How can a protein grip a surface where greasy side chains lie among charged ones? That was the problem posed by this largely helical site on a DUF6455 domain-containing protein from Rhodobacterales, where leucines and a methionine sat beside several glutamates and an arginine. Every structure and effect I describe was computed, and none was measured.

Here is the target: MTLATSAYTAPLGNPALHFELTRLAAANMGVCMSTAMASGALGVKDHADMITRCRSCPFAQACMEALAEGQVPAECGNRSLLYGLAG

And here is the starting nanobody, numbered sequentially along its chain: QVQLQESGGGLVQAGGSLRLSCAASGRTDSSLAMGWFRQAPGKEREFVAAILMLGSKTYDADSVKGRFAISRDNAKNTVYLQMNSLKPEDTAVYYCAAFLTLSPKFTEDLVDYWGQGTQVTVSS

Predicted structure:
Amino acid sequence: MTLATSAYTAPLGNPALHFELTRLAAANMGVCMSTAMASGALGVKDHADMITRCRSCPFAQACMEALAEGQVPAECGNRSLLYGLAG
Amino acid sequence: QVQLQESGGGLVQAGGSLRLSCAASGRTDSSLAMGWFRQAPGKEREFVAAILMLGSKTYDADSVKGRFAISRDNAKNTVYLQMNSLKPEDTAVYYCAAFLTLSPKFTEDLVDYWGQGTQVTVSS
Repeated sequence: MTLATSAYTAPLGNPALHFELTRLAAANMGVCMSTAMASGALGVKDHADMITRCRSCPFAQACMEALAEGQVPAECGNRSLLYGLAG
Repeated sequence: QVQLQESGGGLVQAGGSLRLSCAASGRTDSSLAMGWFRQAPGKEREFVAAILMLGSKTYDADSVKGRFAISRDNAKNTVYLQMNSLKPEDTAVYYCAAFLTLSPKFTEDLVDYWGQGTQVTVSS
């Protein structure tokens, strides 16, 4: 018996969906994540951490709605890192 | 990677109703939204409606607002377009669309995957 197995719920959001949400948040701040990775400005670990941070975000629904309007919520845990990559 | 199959099109009299269905299969969990476009003869394909795949937020073109309603059944991986108060100008091929990105305007160039289309004909 384990408590994690009994819960039958993932603590993190769907990885494929949050990969796309993370990419869209970056795009809304003017960051192309594939270019940032190719240039070395965004490392593999930081990229993986961004996606995990997005998957653990309690605001995902409201975030998607804001992203659809071209905005990134102030509550986004990736905002600081993305701001540093913008330019 | 995502296959979209429309159904429910047909011939209907003005004022009538139809419900279109779009069944999605393949790698569907990457889609941020699904929706409908339509193309009348001699016209460019135009946005009709979309729904976000997280939550229940929807978007409608002004020309169909109040008459069409988009909805989603997560268990069946299916999106529906309920079309009420149909007019002859609604006659078109209706295409299901899946989006891996979002923008304030839902334009056809943002669509990542298309269905084959289903004909809707509204007679006067």

I will call the best design at any moment the template, and each mutant was built from it and compared with it.

We begin in the binder's CDR3, with asparagine in place of Pro104, which had rested against the target's Glu69. This produced much looser predicted binding, and the mutant could not be placed reliably on the target. Proline restricts the backbone, so the loop may have depended on its stiffness.

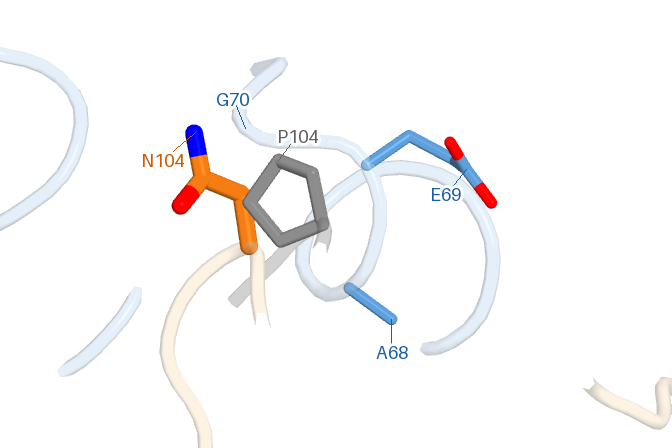
Asparagine in place of Pro104, with the old side chain gray, the new one orange, and target residues Ala68, Glu69 and Gly70 blue. Throughout, dashed lines are the polar contacts of just the one model drawn; the text follows the consensus of the predictions, so the two can differ.

In CDR1, phenylalanine went in place of both Ser30 and Leu32. The serine had grazed the target's Ala16 and Glu20, while the leucine had packed against Glu20, Leu21, Leu24 and Met64. With both rings introduced, the modelled complex was far weaker and its arrangement uncertain. Crowding was plausible, though either ring could have been responsible.

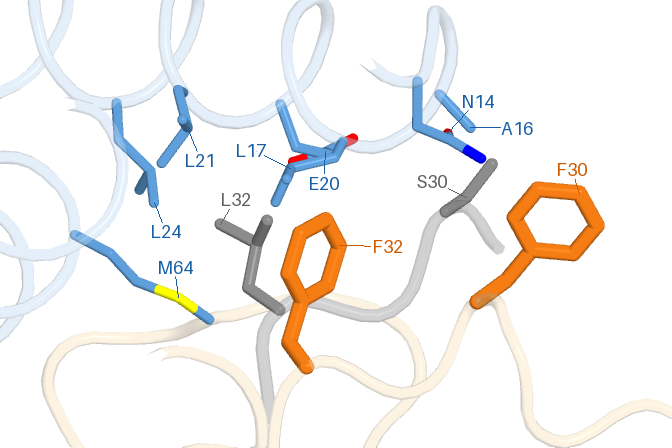
Phenylalanine in place of Ser30 and Leu32, near target residues including Glu20, Leu21, Leu24 and Met64.

In CDR2 came isoleucine in place of Leu52, which had lain against the target's Met64 and Glu65. The computed effect was strongly unfavorable, leaving no dependable binding geometry. Isoleucine is just as greasy but branches nearer the backbone, so shape probably mattered.

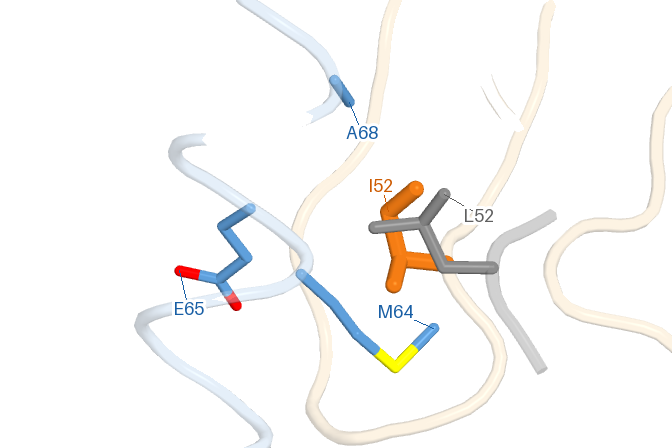
Isoleucine in place of Leu52, beside target residues Met64, Glu65 and Ala68.

Next was valine in place of Asp29, which had touched and hydrogen-bonded to the target's Asn14 and made a backbone hydrogen bond with Leu17. According to the prediction, this made the binder much worse at holding the target, with no clear way of docking. Valine's side chain cannot hydrogen-bond, which may have cost this loop a polar attachment.

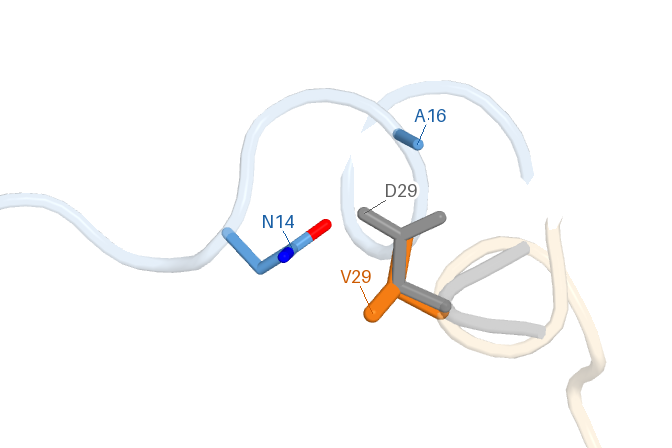
Valine in place of Asp29, near target residues Asn14 and Ala16.

Leucine in place of Pro104 revisited the contact with the target's Glu69. Predicted binding was far looser than the template's, and the orientation was unresolved. Neither a polar nor a greasy replacement had served, again suggesting a role for the proline ring.

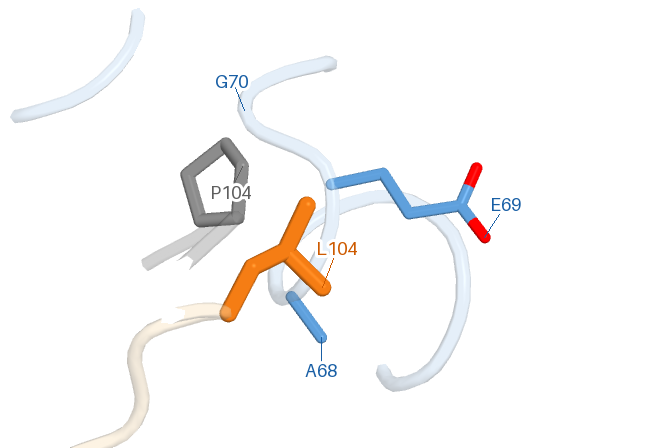
Leucine in place of Pro104, beside target residues Ala68, Glu69 and Gly70.

Another mutant combined phenylalanine in place of Asp29, the partner of the target's Asn14, with arginine in place of Lys105, which had no lasting target contact. The modelled complex was much weaker and had no trustworthy structure. Losing the aspartate might have sufficed, as with valine, but the arginine's share was unknown.

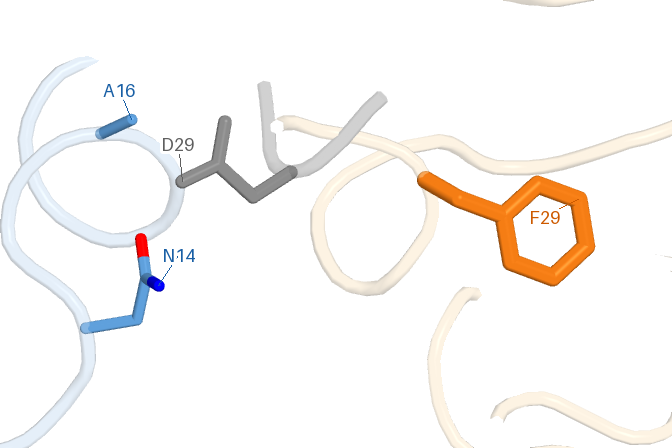
Phenylalanine in place of Asp29, laid onto the template's pose near target residues Asn14 and Ala16.

Then came threonine in place of Ser30, at the edge of the interface, and arginine in place of Leu32, amid the target's Leu21, Leu24 and Met64. The predicted effect was heavily unfavorable, and no convincing placement emerged. Burying a charge among those side chains would be costly, although the threonine could also have contributed.

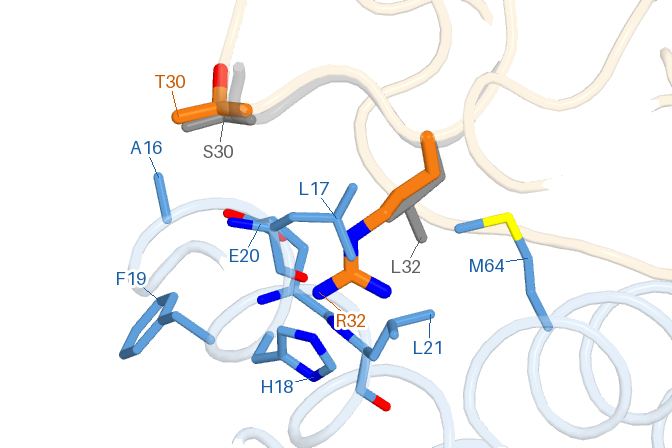
Threonine in place of Ser30 and arginine in place of Leu32, laid onto the template's pose near target residues including Leu17, Glu20, Leu21 and Met64.

In CDR3, tryptophan went in place of Phe106 and arginine in place of Glu108. Neither original residue had touched the target consistently. The pair was predicted to make the binder better at holding the target, and this mutant became the template. The new residues made no steady contact either, but the binder's Leu32 now reached the target's Leu17. A shift in loop shape, or more positive charge near an acidic site, might have helped. The contacts did not settle why, or which mutation mattered.

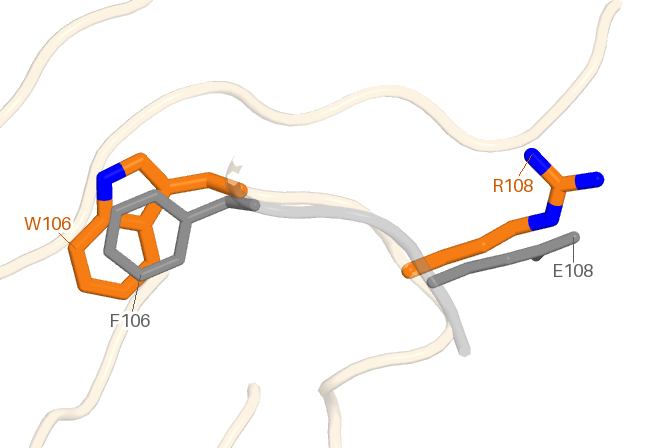
Tryptophan in place of Phe106 and arginine in place of Glu108, with no target residue close enough to be drawn.

On that template came phenylalanine in place of Leu102, which had packed against the target's Leu24 and Ala68, and glutamate in place of Ser103, which had brushed Ala68. Together they produced much looser computed binding. The ring added contacts with the target's Met64 and Leu67, the glutamate found no regular partner, and the binder's Thr101 gained hydrogen bonds to the target's Glu20 and Arg23. However, the backbone hydrogen bonds from binder Asp29 to target Leu17 and from binder Leu100 to target Arg23 disappeared. The ring may have displaced the loops, or the added negative charge may have been unwelcome.

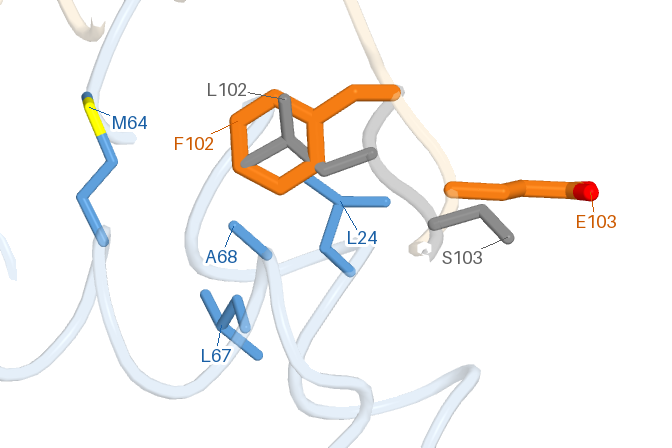
Phenylalanine in place of Leu102 and glutamate in place of Ser103, near target residues Leu24, Met64, Leu67 and Ala68.

Glycine in place of Ser30 removed a side chain that had only skimmed the target's Ala16, Leu17 and Glu20. With it, the modelled complex was tighter, and the mutation was carried into the template. Glycine touched those residues just as lightly, but the target's Glu69 gained a salt bridge from the binder's Lys57 and a hydrogen bond from its Tyr59, while the binder's Leu100 settled against target Glu20. Binder Asp29 gave up its packing on Asn14 and its backbone bond to Leu17. I infer that a smaller, more flexible residue let the nanobody seat itself differently.

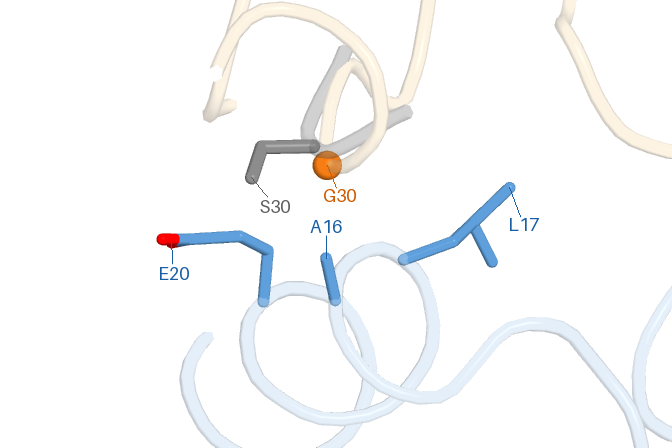
Glycine in place of Ser30, near target residues Ala16, Leu17 and Glu20.

Phenylalanine in place of that lightly touching Gly30 was then paired with proline in place of Leu32, which now contacted the target's Leu17, Glu20, Leu21, Leu24 and Met64. The predicted effect was sharply unfavorable. The ring lay against Leu17 and Glu20, but proline kept only Leu24 and Met64, and the binder's Leu100 lost Glu20. The ring apparently could not make up for a poorly filled center, and may itself have intruded.

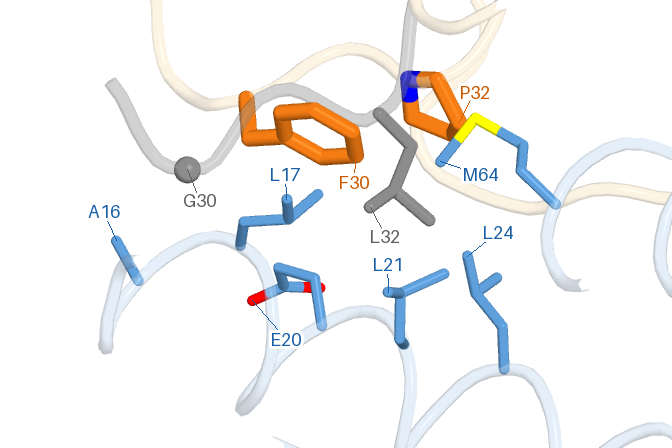
Phenylalanine in place of Gly30 and proline in place of Leu32, near target residues including Leu17, Glu20, Leu24 and Met64.

Next came tryptophan in place of Asp29, by now only a glancing neighbor of the target's Asn14, Ala16 and Leu17, with asparagine in place of Leu102, which rested on the target's Leu24 and Ala68. In the prediction, the binder became far worse at holding the target and found no well-defined position. An amide would suit that nonpolar patch poorly, but the bulky tryptophan could equally have interfered.

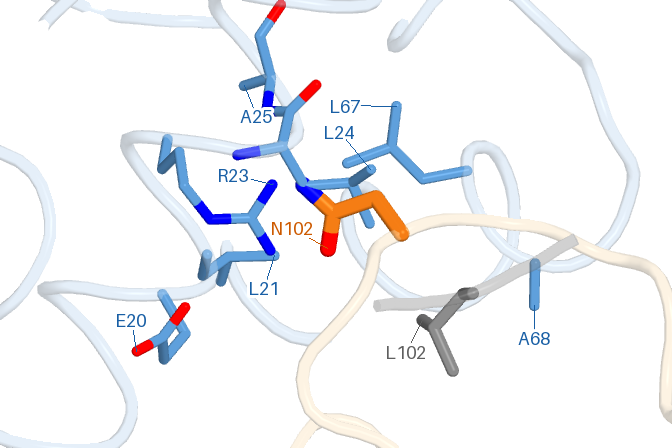
Asparagine in place of Leu102, laid onto the template's pose near target residues including Leu24, Leu67 and Ala68.

Tyrosine in place of Leu52 changed a residue now packed against the target's Met64, Glu65 and Ala68. It gave much looser predicted binding. The ring missed Ala68, and the binder's Leu32, Leu54 and Lys57 lost their packing on the target's Met64, Gln61 and Glu65, respectively. New contacts from binder Ser56 to target Gln61 and binder Leu102 to target Met64 did not compensate. As with isoleucine, the shape seemed a poor match.

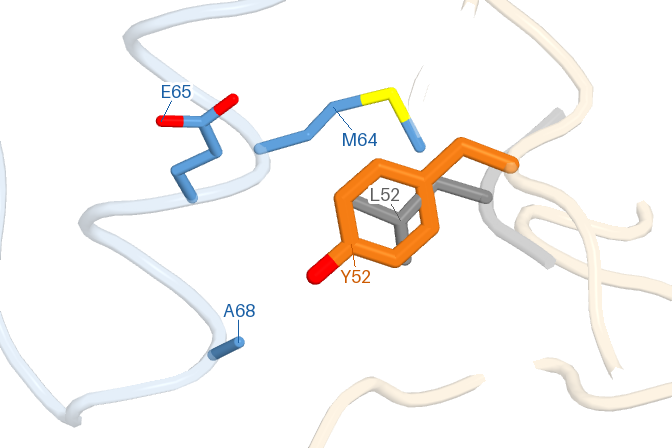
Tyrosine in place of Leu52, beside target residues Met64, Glu65 and Ala68.

Nearby, methionine went in place of Leu54, which had nestled against the target's Leu17, Ala60, Gln61 and Met64. The computed complex was weaker. Methionine kept all those partners, and binder Asp29 recovered its earlier packing and backbone bond, but binder Leu52 lost target Ala68, and both polar links to target Glu69 broke. The longer side chain may have tilted the binder.

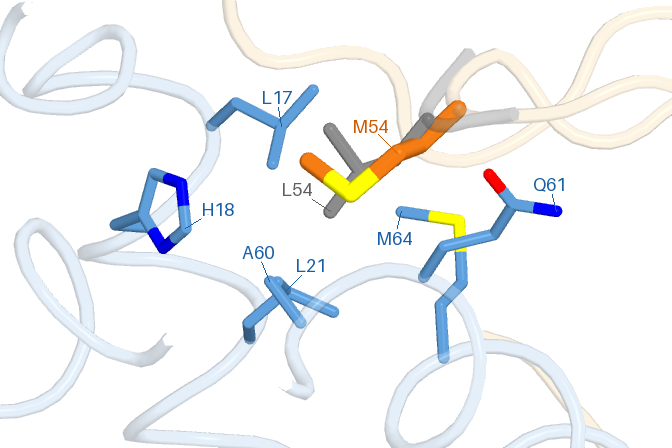
Methionine in place of Leu54, among target residues including Leu17, Ala60, Gln61 and Met64.

Phenylalanine in place of Leu52, on the target's Met64, Glu65 and Ala68, was combined with valine in place of Leu100, which touched the target's Glu20 and bonded through its backbone to Arg23. The modelled effect was strongly unfavorable. Valine preserved both interactions, whereas the ring missed Ala68. Binder Leu102 gained target Met64, but Lys57 and Tyr59 let go of the target's glutamates. The resemblance to the tyrosine mutant pointed toward the ring, without clearing valine.

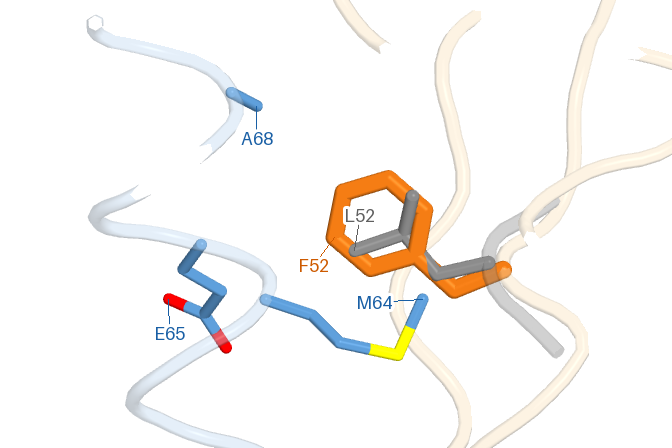
Phenylalanine in place of Leu52, beside target residues Met64, Glu65 and Ala68.

Aspartate in place of Gly30 put a charge where the binder had passed lightly over the target's Ala16, Leu17 and Glu20. It was predicted to make the binder much worse at holding the target. The aspartate packed against Ala16 but lay close to Glu20, and their like charges probably repelled. Binder Asp29 regained its packing on target Asn14, while the links to target Glu69 and the contact of binder Leu52 with target Ala68 vanished.

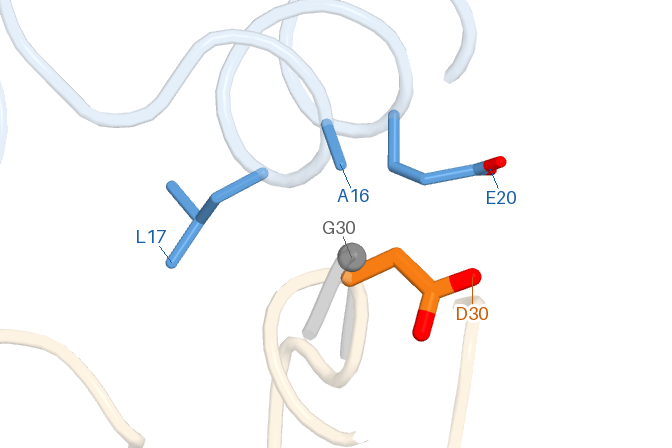
Aspartate in place of Gly30, near target residues Ala16, Leu17 and Glu20.

Isoleucine in place of Met53 altered a marginal neighbor of the target's Leu17 and Met64. Predicted binding was looser. Isoleucine brushed only Met64, and although binder Asp29 recovered its backbone bond, the binder's Leu32, Leu52 and Lys57 lost the target's Leu17, Ala68 and Glu69, respectively. Branching near the backbone may have disturbed CDR2.

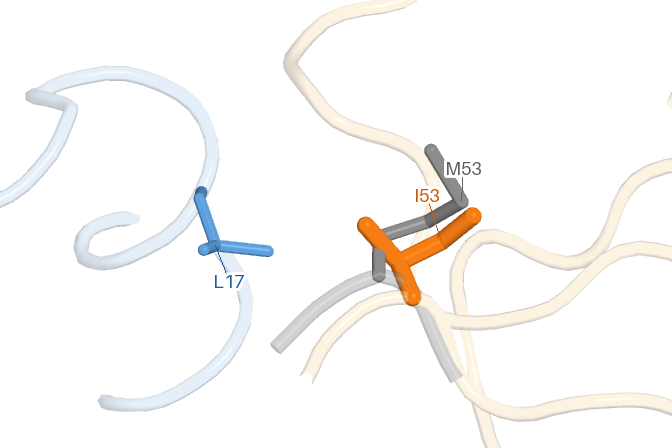
Isoleucine in place of Met53, near target residue Leu17.

The best design therefore carried glycine in place of Ser30, tryptophan in place of Phe106 and arginine in place of Glu108. It was predicted to bind far better than the starting nanobody, with a confidently modelled interface.

Here is its sequence: QVQLQESGGGLVQAGGSLRLSCAASGRTDGSLAMGWFRQAPGKEREFVAAILMLGSKTYDADSVKGRFAISRDNAKNTVYLQMNSLKPEDTAVYYCAAFLTLSPKWTRDLVDYWGQGTQVTVSS

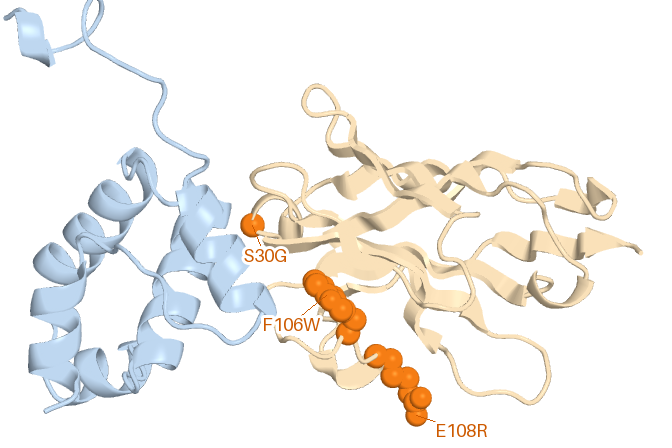
The whole final complex, with the target pale blue, the binder pale orange, and side chains that differ from the start as orange spheres.

So what did this target want? The predictions favored leucines at binder positions 32, 52, 54 and 102, together covering the target's Leu17, Leu21, Leu24, Met64 and Ala68. Around that greasy center, they favored the binder's Lys57 and Tyr59 as polar partners for target Glu69, Pro104 resting beside it, and the backbone of Leu100 bonded to target Arg23. Glycine did best at binder position 30, and Trp106 with Arg108 helped as a pair without steady contact.

The predictions argued against a negative charge facing target Glu20, rings or early branching at binder position 52, and replacing the binder's Pro104 or Met53 with the residues tried. Every mutant lacking binder Asp29 or Leu32 also fared badly, though usually with a second mutation present. Above all, they favored side chains that filled the center without dislodging the polar contacts at its rim.